# Fitting an antibody to a glutamate-rich surface of a bacterial regulator

A surface rich in glutamate poses a problem of compensation: each carboxylate that a binder covers gives up water and needs a new partner. At the site considered here, on a transcriptional regulator from Ralstonia mannitolilytica, the glutamates lie among arginines and nonpolar side chains, so acidic, basic and hydrophobic groups must be accommodated together. Binding has not been measured, and all structures and outcomes below come from computational prediction.

Target sequence: MVDFMRRITSLLSIEQQCLMFGKQCFMLVSMSKVDPQALEAIREAVEKVGGPSSLARLLMITPQMVTQWISEDEKRRRPVAAIHCPSIESATGISRKRLRPADWQRLWPELQEREGAAA

Starting antibody Fv: VH: QVQLQESGPGLVKPSQTLSLTCSFSGFSLSDLYMKVGWIRQPSGKGLEWLAHISWDDSKSYNPSLKSRLTISKDTSKNQVSLKITSVTAADTAVYFCARRGISYSRLKDWGQGTLVTVSS VL: DIQMTQSTSSLSASVGDRVTITCRASQDISGYLSWYQQKPGKAVKLLIYYANRLQSGVPSRFSGSGSGTDYTLTISSLQQEDFATYFCLQLKSKPLTFGQGTKLEIK

Modelled complex:
Amino acid sequence: MVDFMRRITSLLSIEQQCLMFGKQCFMLVSMSKVDPQALEAIREAVEKVGGPSSLARLLMITPQMVTQWISEDEKRRRPVAAIHCPSIESATGISRKRLRPADWQRLWPELQEREGAAA
Amino acid sequence: QVQLQESGPGLVKPSQTLSLTCSFSGFSLSDLYMKVGWIRQPSGKGLEWLAHISWDDSKSYNPSLKSRLTISKDTSKNQVSLKITSVTAADTAVYFCARRGISYSRLKDWGQGTLVTVSS
Amino acid sequence: DIQMTQSTSSLSASVGDRVTITCRASQDISGYLSWYQQKPGKAVKLLIYYANRLQSGVPSRFSGSGSGTDYTLTISSLQQEDFATYFCLQLKSKPLTFGQGTKLEIK
């Protein structure tokens, strides 16, 4: 629990942290930072489809939302929303596990069976 | 298909200014977060990053050479230029240009390089 | 500035050998490291990016590993075409800095 909460806190905005932990939410002084692996993954996805506007069109969202995912400004940068990760993977081949490295196992538990070890 | 090609004078005399041009196709330097940079390699030695210029015209230089370097771009011609002033024999090298795209973890596309010799 | 060190300047190996080349950063680069292959008369070729991601079109015998300050390129079974110079590049912070290179020679 503590390790999971620390990982989530480091990756989420204050509002997302409150939503993740339910009704007993309190305002935390957060230094949310997008995981570098996730940032690289979404930047690869955007590059592969030809730019932020192209990905936004494929996902039927605003280009501003995509620009926040890839922003060079850490204060404006936001993690890729989980709801969009399967569509990004389908369109680009970039794994949703790379897009959400801290919590993909909780979000998509079915993917753990595909990586189960032989033996 | 991304391509980059360097052009330069081949031979430059000491104390003169070395001018290099990178011509590219398959992307625009107006594309968000695109960067084109210069790297050099003296014969038999390691590579040295010199400078890059970004889509928003911001510029970055290697601090060890900054006083001698000027990078510029002409987005309409798909060109990036580098000038190195007051050259010496230590500036003899193969000069490469390379693209750094939205993905920042790599220099994905390189030119073939152009040799510049500084000799009297 | 972040210094990148490839402590081995040359290696001799035979076809079929497993080869490792190590690159060390003077401070944490958080996986912002790429590996390149350079052959005389040929364009520089990207092999590995973000420490362990294989570039499209690069044979699977190439792999990368490492984190923090210590990174390794591995060639699992050396082929004739793999004799070349290999160097790493850190892209965490400016100035971008390269390792000195490791020349892989046939023995």
């Amino acid at each position: 629990m503590v390790d999971f909460m620390r990982r989530i806190t480091s990756l989420l905005s204050i509002e997302q942290q409150c939503l993740m932990f339910g009704k007993q939410c309190f305002m935390l002084v957060s230094m949310s930072k997008v995981d570098p692996q996730a940032l690289e993954a979404i930047r690869e996805a955007v590059e592969k489809v030809g730019g932020p506007s192209s990905l936004a069109r494929l996902l039927m969202i605003t280009p501003q939302m995509v620009t926040q995912w890839i922003s060079e400004d850490e204060k404006r940068r936001r993690p890729v929303a989980a709801i969009h990760c399967p569509s990004i993977e389908s369109a680009t081949g970039i794994s949703r596990k790379r897009l959400r490295p801290a919590d993909w196992q909780r979000l998509w538990p079915e993917l753990q069976e595909r990586e189960g070890a032989a033996a | 298909q991304v391509q980059l090609q360097e052009s330069g004078p081949g031979l430059v005399k000491p104390s003169q200014t070395l001018s290099l041009t990178c011509s590219f196709s398959g992307f625009s330097l107006s594309d968000l977060y695109m960067k084109v940079g210069w790297i050099r390699q003296p014969s038999g030695k390691g590579l040295e990053w010199l400078a890059h210029i970004s889509w928003d015209d911001s510029k970055s230089y290697n601090p060890s050479l900054k006083s001698r370097l000027t990078i510029s771009k002409d987005t309409s011609k798909n060109q990036v230029s580098l000038k190195i002033t007051s050259v010496t024999a230590a500036d003899t090298a193969v000069y490469f240009c390379a693209r750094r795209g939205i993905s920042y973890s790599r220099l994905k596309d390189w030119g073939q390089g152009t040799l510049v010799t500084v000799s009297s | 500035d972040i210094q990148m060190t490839q402590s081995t300047s040359s290696l001799s190996a035979s076809v079929g050998d497993r080869v490792t080349i190590t690159c060390r950063a003077s401070q944490d680069i958080s996986g912002y490291l790429s590996w390149y292959q350079q052959k005389p008369g040929k364009a520089v070729k990207l092999l590995i990016y973000y420490a362990n991601r294989l570039q499209s079109g690069v044979p699977s015998r190439f792999s990368g590993s490492g984190s923090g300050t210590d990174y390794t390129l591995t060639i699992s079974s050396l082929q004739q075409e793999d004799f070349a110079t290999y160097f790493c590049l850190q892209l965490k912070s400016k100035p971008l800095t390269f390792g000195q290179g490791t020349k892989l020679e046939i023995k």

Numbering is sequential along each chain. Antibody residues are marked heavy or light, and unmarked residues belong to the target. Each trial mutates the baseline, the best design so far.

## 1. Heavy Lys108→Asn

Heavy Lys108, in CDR-H3, only grazes Glu47. The asparagine variant is predicted to bind about as well as the baseline and is not kept. The new amide hydrogen-bonds to Glu47 and heavy Arg99 gains a salt bridge there, while heavy Ile102 loses its backbone hydrogen bond to the same glutamate. These changes may simply cancel.

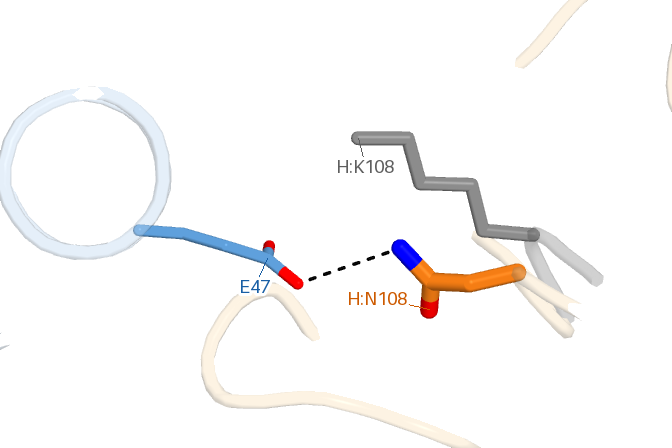
Heavy Lys108→Asn beside Glu47, with the old side chain in gray, the new one in orange and target residues in blue. Dashes in these pictures mark polar contacts in a single prediction; a bond that most other predictions lack is treated as absent in the text.

## 2. Heavy Tyr33→Phe

Heavy Tyr33, in CDR-H1, rests against Ile70 and Glu72. Removing its hydroxyl is a likely setback in the model, and tyrosine stays. Phenylalanine contacts Pro52, Thr67 and Ile70 but leaves Glu72, while heavy Ile102 gains contact with Val46. The hydroxyl plausibly suits the ring to this boundary between nonpolar and acidic surface.

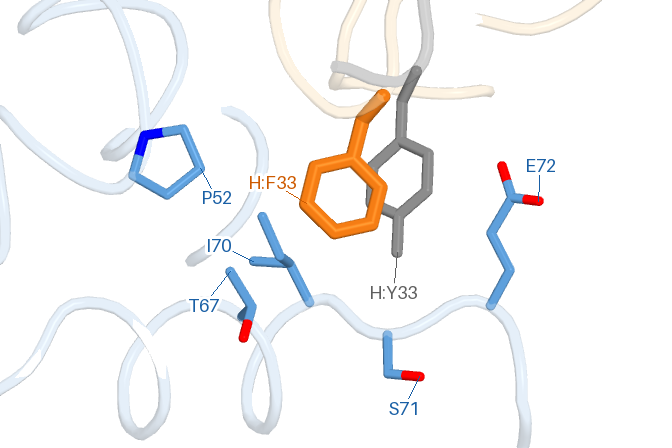
Heavy Tyr33→Phe with Pro52, Thr67, Ile70 and Glu72.

## 3. Heavy Ser105→Arg and light Tyr32→His

Heavy Ser105, in CDR-H3, hydrogen-bonds to Glu40, and light Tyr32, in CDR-L1, brushes Pro36. Together the mutations seem to hurt predicted binding severely, and neither is retained. The model cannot place the variant reliably. Arginine complements glutamate in charge but may be too large for this position, although the histidine could also be responsible.

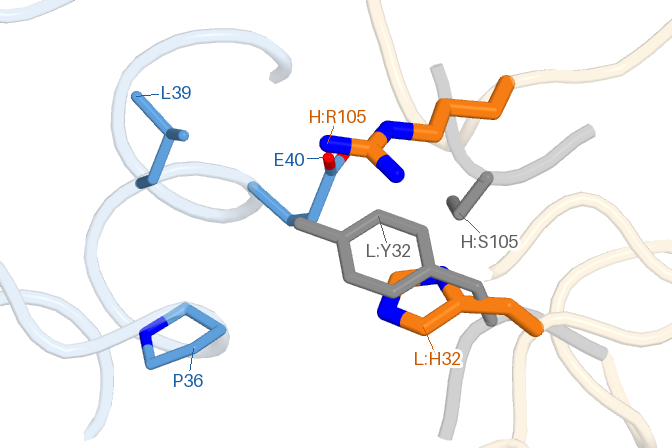
Heavy Ser105→Arg and light Tyr32→His with Pro36, Leu39 and Glu40.

## 4. Heavy Ser103→Gly

Heavy Ser103, also in CDR-H3, makes another hydrogen bond to Glu40. The glycine variant is predicted to bind far more weakly than the baseline and is discarded. No dependable complex emerges, so the cause is uncertain. Glycine removes a hydroxyl and frees the backbone, either of which could unsettle the loop.

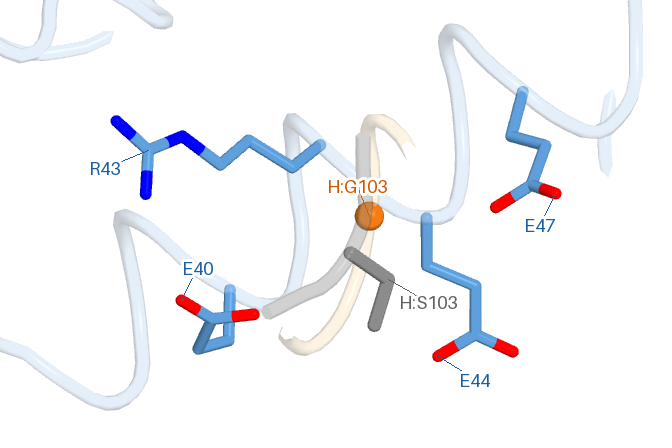
Heavy Ser103→Gly with Glu40, Arg43, Glu44 and Glu47.

## 5. Heavy Tyr104→Lys

Heavy Tyr104, between the two serines, lies against Arg43 and Glu72 and hydrogen-bonds to the latter. Lysine is likely an improvement, according to the prediction, and enters the baseline. It contacts Arg43, bringing two positive charges together, so its immediate contacts do not explain the gain. A flexible cation may benefit from the surrounding glutamates.

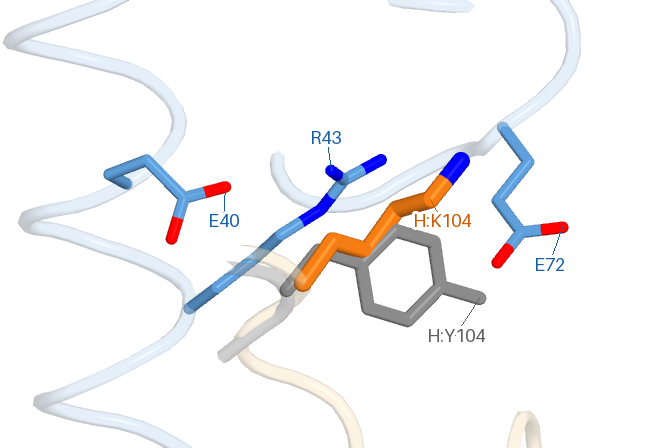
Heavy Tyr104→Lys with Glu40, Arg43 and Glu72.

## 6. Heavy Ile102→Tyr and light Tyr49→His

Heavy Ile102, in CDR-H3, touches Arg43 and Glu47, with a backbone hydrogen bond to Glu47. Light Tyr49, a framework residue, contacts and hydrogen-bonds to Glu44. The pair seems to help predicted binding, and both mutations are carried forward.

Heavy Tyr102 spreads across Arg43, Val46, Glu47, Gly51, Pro52 and Ile70. Light His49 still touches Glu44, both former hydrogen bonds are gone, and heavy Arg99 forms a salt bridge with Glu47. Broader coverage by the aromatic ring is a reasonable explanation, but neither mutation is tested alone.

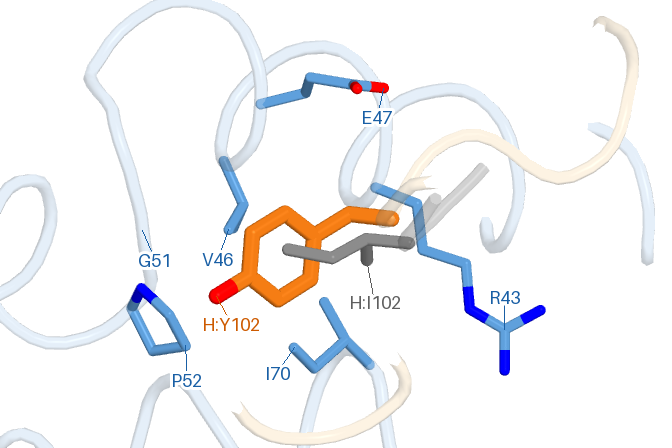
Heavy Ile102→Tyr with Arg43, Val46, Glu47, Gly51, Pro52 and Ile70.

## 7. Heavy Ser103→Phe and heavy Arg106→Tyr

Heavy Ser103 now hydrogen-bonds to Glu40, touches Glu44 and bonds through its backbone to Glu47. Heavy Arg106, further along CDR-H3, forms a salt bridge with Glu47. The double variant is expected to bind far more weakly, so the baseline stands. Its position on the target is unresolved. Crowding at heavy position 103 and the loss of a positive charge are both plausible causes.

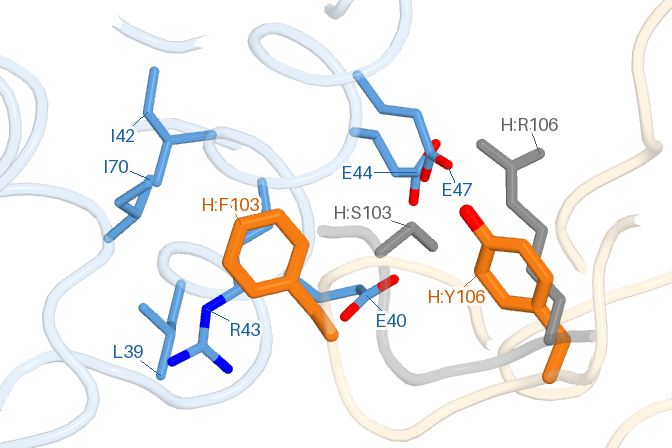
Heavy Ser103→Phe and heavy Arg106→Tyr, overlaid on the baseline pose, with Glu40, Arg43, Glu44 and Glu47.

## 8. Heavy Lys35→Arg

Heavy Lys35, in CDR-H1, forms a salt bridge with Glu72 in the starting design but scarcely reaches it in the current baseline. Arginine is a predicted improvement and is adopted. It restores the salt bridge, probably because its longer side chain and broad guanidinium group meet this loop glutamate more easily.

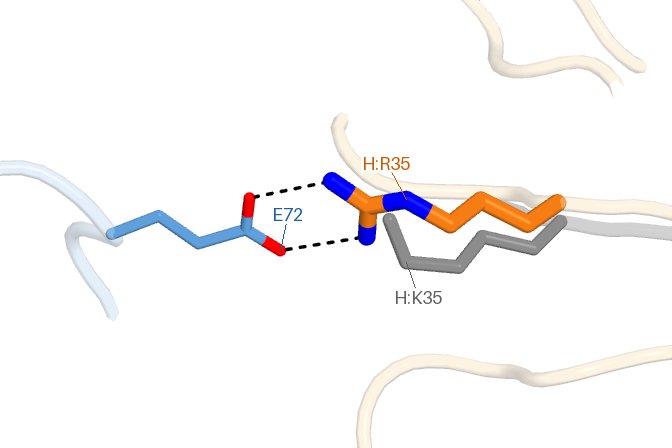
Heavy Lys35→Arg beside Glu72.

## 9. Heavy Arg99→Asn and heavy Lys104→Arg

Heavy Arg99, in CDR-H3, pairs with Glu47. Heavy Lys104 by now has a salt bridge to Glu72, a backbone hydrogen bond to Glu40 and contact with Arg43. These mutations appear to hurt computed binding greatly and are dropped.

Heavy Asn99 finds no stable partner on the target. Heavy Arg104 keeps the backbone bond and lies near the like-charged Arg43, but no longer pairs with Glu72; heavy Ser105 also loses its packing against Glu40. The two missing salt bridges may explain the decline, though their shares cannot be separated.

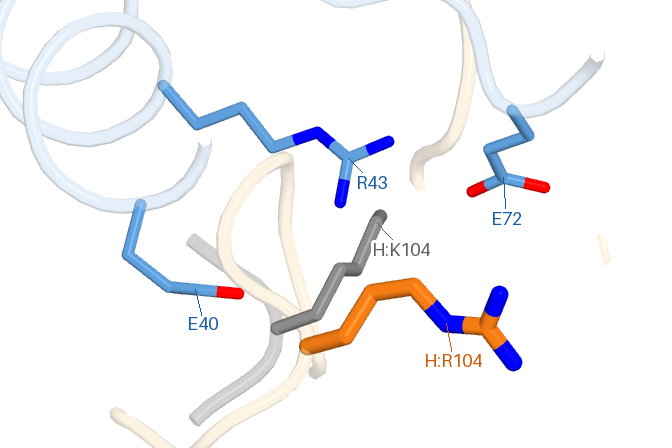
Heavy Lys104→Arg with Glu40, Arg43 and Glu72.

## 10. Heavy Ser105→Asn

Heavy Ser105 both hydrogen-bonds to Glu40 and fits closely against it. Relative to the baseline, the asparagine variant has much weaker predicted binding and is set aside. The amide still bonds to Glu40, but heavy Ser103 loses its backbone bond to Glu47, and heavy Lys104 loses both its backbone bond to Glu40 and its contact with Arg43. The larger side chain apparently displaces its neighbors.

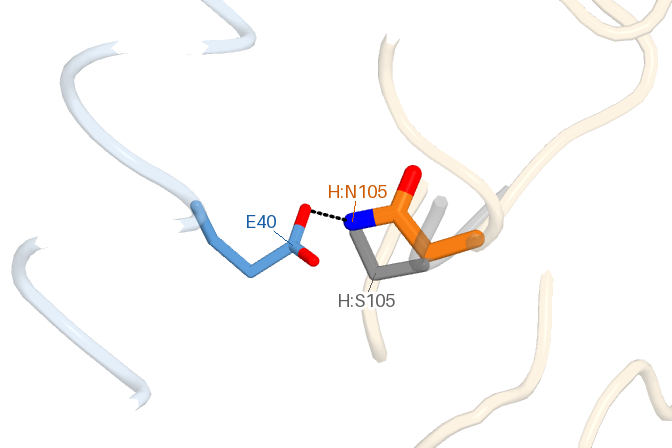
Heavy Ser105→Asn beside Glu40.

## 11. Heavy Ser103→Thr and light Arg53→His

Heavy Ser103 links Glu40 and Glu47, while light Arg53, in CDR-L2, lies against the like-charged Arg98. The combination is likely a wash in the model, and the baseline is unchanged.

Heavy Thr103 keeps the backbone bond to Glu47 and moves its side-chain bond there from Glu40. Light His53 touches and hydrogen-bonds to Arg98. Elsewhere, heavy Ser105 trades packing on Glu40 for a backbone bond, and light His49 leaves Glu44. A small hydroxyl side chain seems acceptable at heavy position 103, though the two mutations could offset each other.

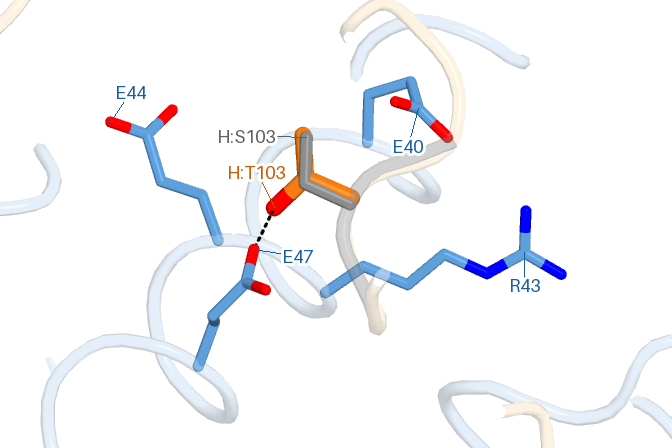
Heavy Ser103→Thr with Glu40, Arg43, Glu44 and Glu47.

## 12. Heavy Ser103→Asn and heavy Ser105→His

Both serines hydrogen-bond to Glu40, and heavy Ser103 also holds Glu47 through its backbone. Replacing them seems very damaging to modelled binding, and both serines remain.

Heavy Asn103 bonds to the Glu40 backbone and touches Glu40 and Arg43, but loses Glu47. Heavy His105 hardly reaches Glu40, and heavy Lys104 again loses its hold on Glu40 and Arg43. New contacts, including a salt bridge from light Arg53 to Glu40, do not compensate. Polarity alone appears insufficient where the loop has so little room.

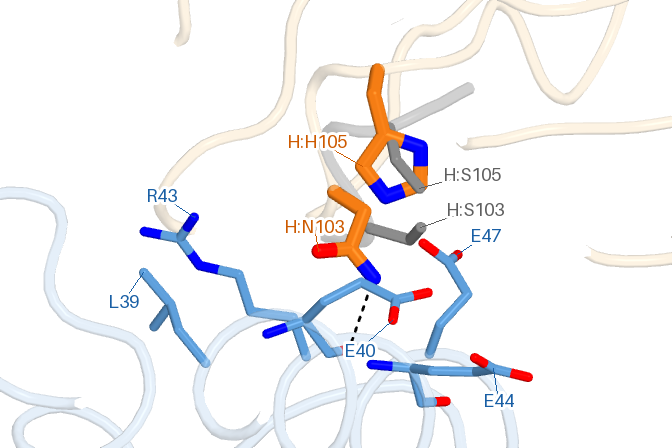
Heavy Ser103→Asn and heavy Ser105→His with Glu40, Arg43, Glu44 and Glu47.

## 13. Heavy Tyr102→Phe and light Tyr50→Glu

Heavy Tyr102 covers Val46, Glu47, Gly51 and Pro52, and light Tyr50, in CDR-L2, rests on Gln37. This variant is predicted to bind far less tightly than the baseline and is not taken further. It yields no trustworthy arrangement to inspect. Adding a carboxylate near an acidic surface could be costly, but the missing hydroxyl at heavy position 102 may also matter.

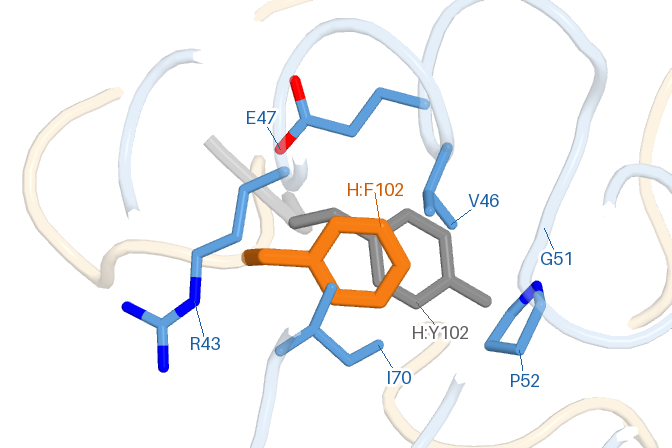
Heavy Tyr102→Phe with Val46, Glu47, Gly51 and Pro52.

## 14. Heavy Ser105→Leu

Heavy Ser105 sits against Glu40 and donates a hydrogen bond to it. Leucine is predicted to be a major setback and is rejected. It touches Glu40 without bonding, and although heavy Lys104 gains packing against Glu72, the same neighboring contacts disappear as with asparagine. That a polar and a nonpolar replacement do similar damage points to size as the likely constraint.

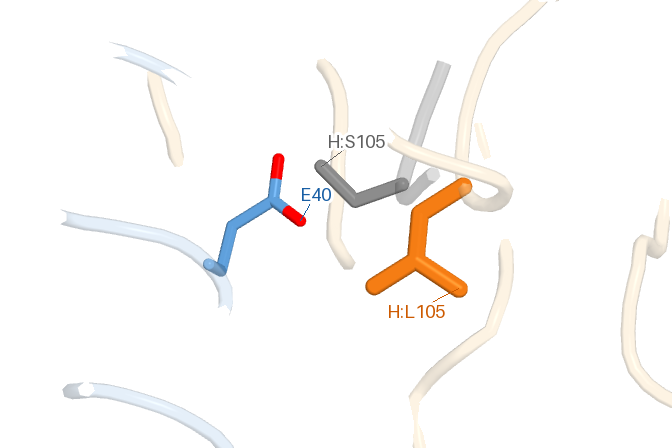
Heavy Ser105→Leu beside Glu40.

## 15. Light Tyr32→Phe and light Arg53→Lys

Light Tyr32 makes marginal contact with Pro36, and light Arg53 lies against Arg98. These mutations seem to matter little for predicted binding and are not adopted. Light Phe32 skims Glu40, light Lys53 preserves the like-charge contact with Arg98, and heavy Ser105 gains a backbone bond to Glu40. Both substitutions are conservative, which may account for the similar result.

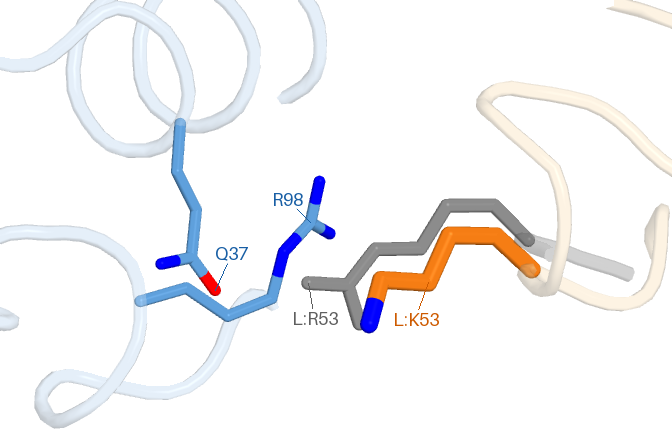
Light Arg53→Lys with Gln37 and Arg98.

## The resulting design

The best design overall is the baseline established in trial 8, carrying heavy Lys35→Arg, Ile102→Tyr and Tyr104→Lys together with light Tyr49→His. It is predicted to bind far better than the starting antibody, and its interface is modelled with confidence.

Final antibody Fv: VH: QVQLQESGPGLVKPSQTLSLTCSFSGFSLSDLYMRVGWIRQPSGKGLEWLAHISWDDSKSYNPSLKSRLTISKDTSKNQVSLKITSVTAADTAVYFCARRGYSKSRLKDWGQGTLVTVSS VL: DIQMTQSTSSLSASVGDRVTITCRASQDISGYLSWYQQKPGKAVKLLIHYANRLQSGVPSRFSGSGSGTDYTLTISSLQQEDFATYFCLQLKSKPLTFGQGTKLEIK

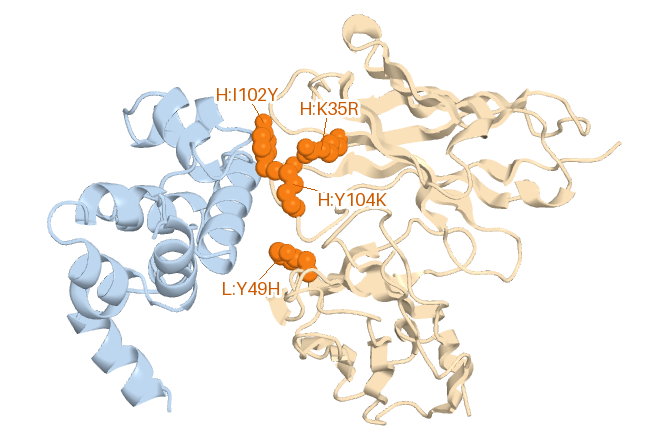
The whole final complex, with the target in pale blue, the antibody in pale orange and side chains that differ from the start as orange spheres.

## What the predictions favor

The heavy chain carries most of the interface. The predictions favor cations that reach specific glutamates: heavy Arg35 and Lys104 at Glu72, and heavy Arg99 at Glu47. They also favor tyrosine at heavy position 33, beside Ile70 and Glu72. Heavy Tyr102 covers the patch around Val46 and Pro52, although its benefit is seen only together with light His49.

The clearest preference is for small hydroxyl side chains facing Glu40 and Glu47: serine at heavy position 105, and serine or possibly threonine at 103. These appear to let the CDR-H3 backbone make its own hydrogen bonds to the target. Light positions 32 and 53 seem more tolerant, at least of the conservative changes tried.

The predictions disfavor enlarging heavy Ser105, placing glycine at heavy position 103 and removing the hydroxyl of heavy Tyr33. On the weaker evidence of paired mutations, they also argue against bulk at heavy position 103, giving up salt bridges to Glu47 or Glu72, and adding an acid at light position 50.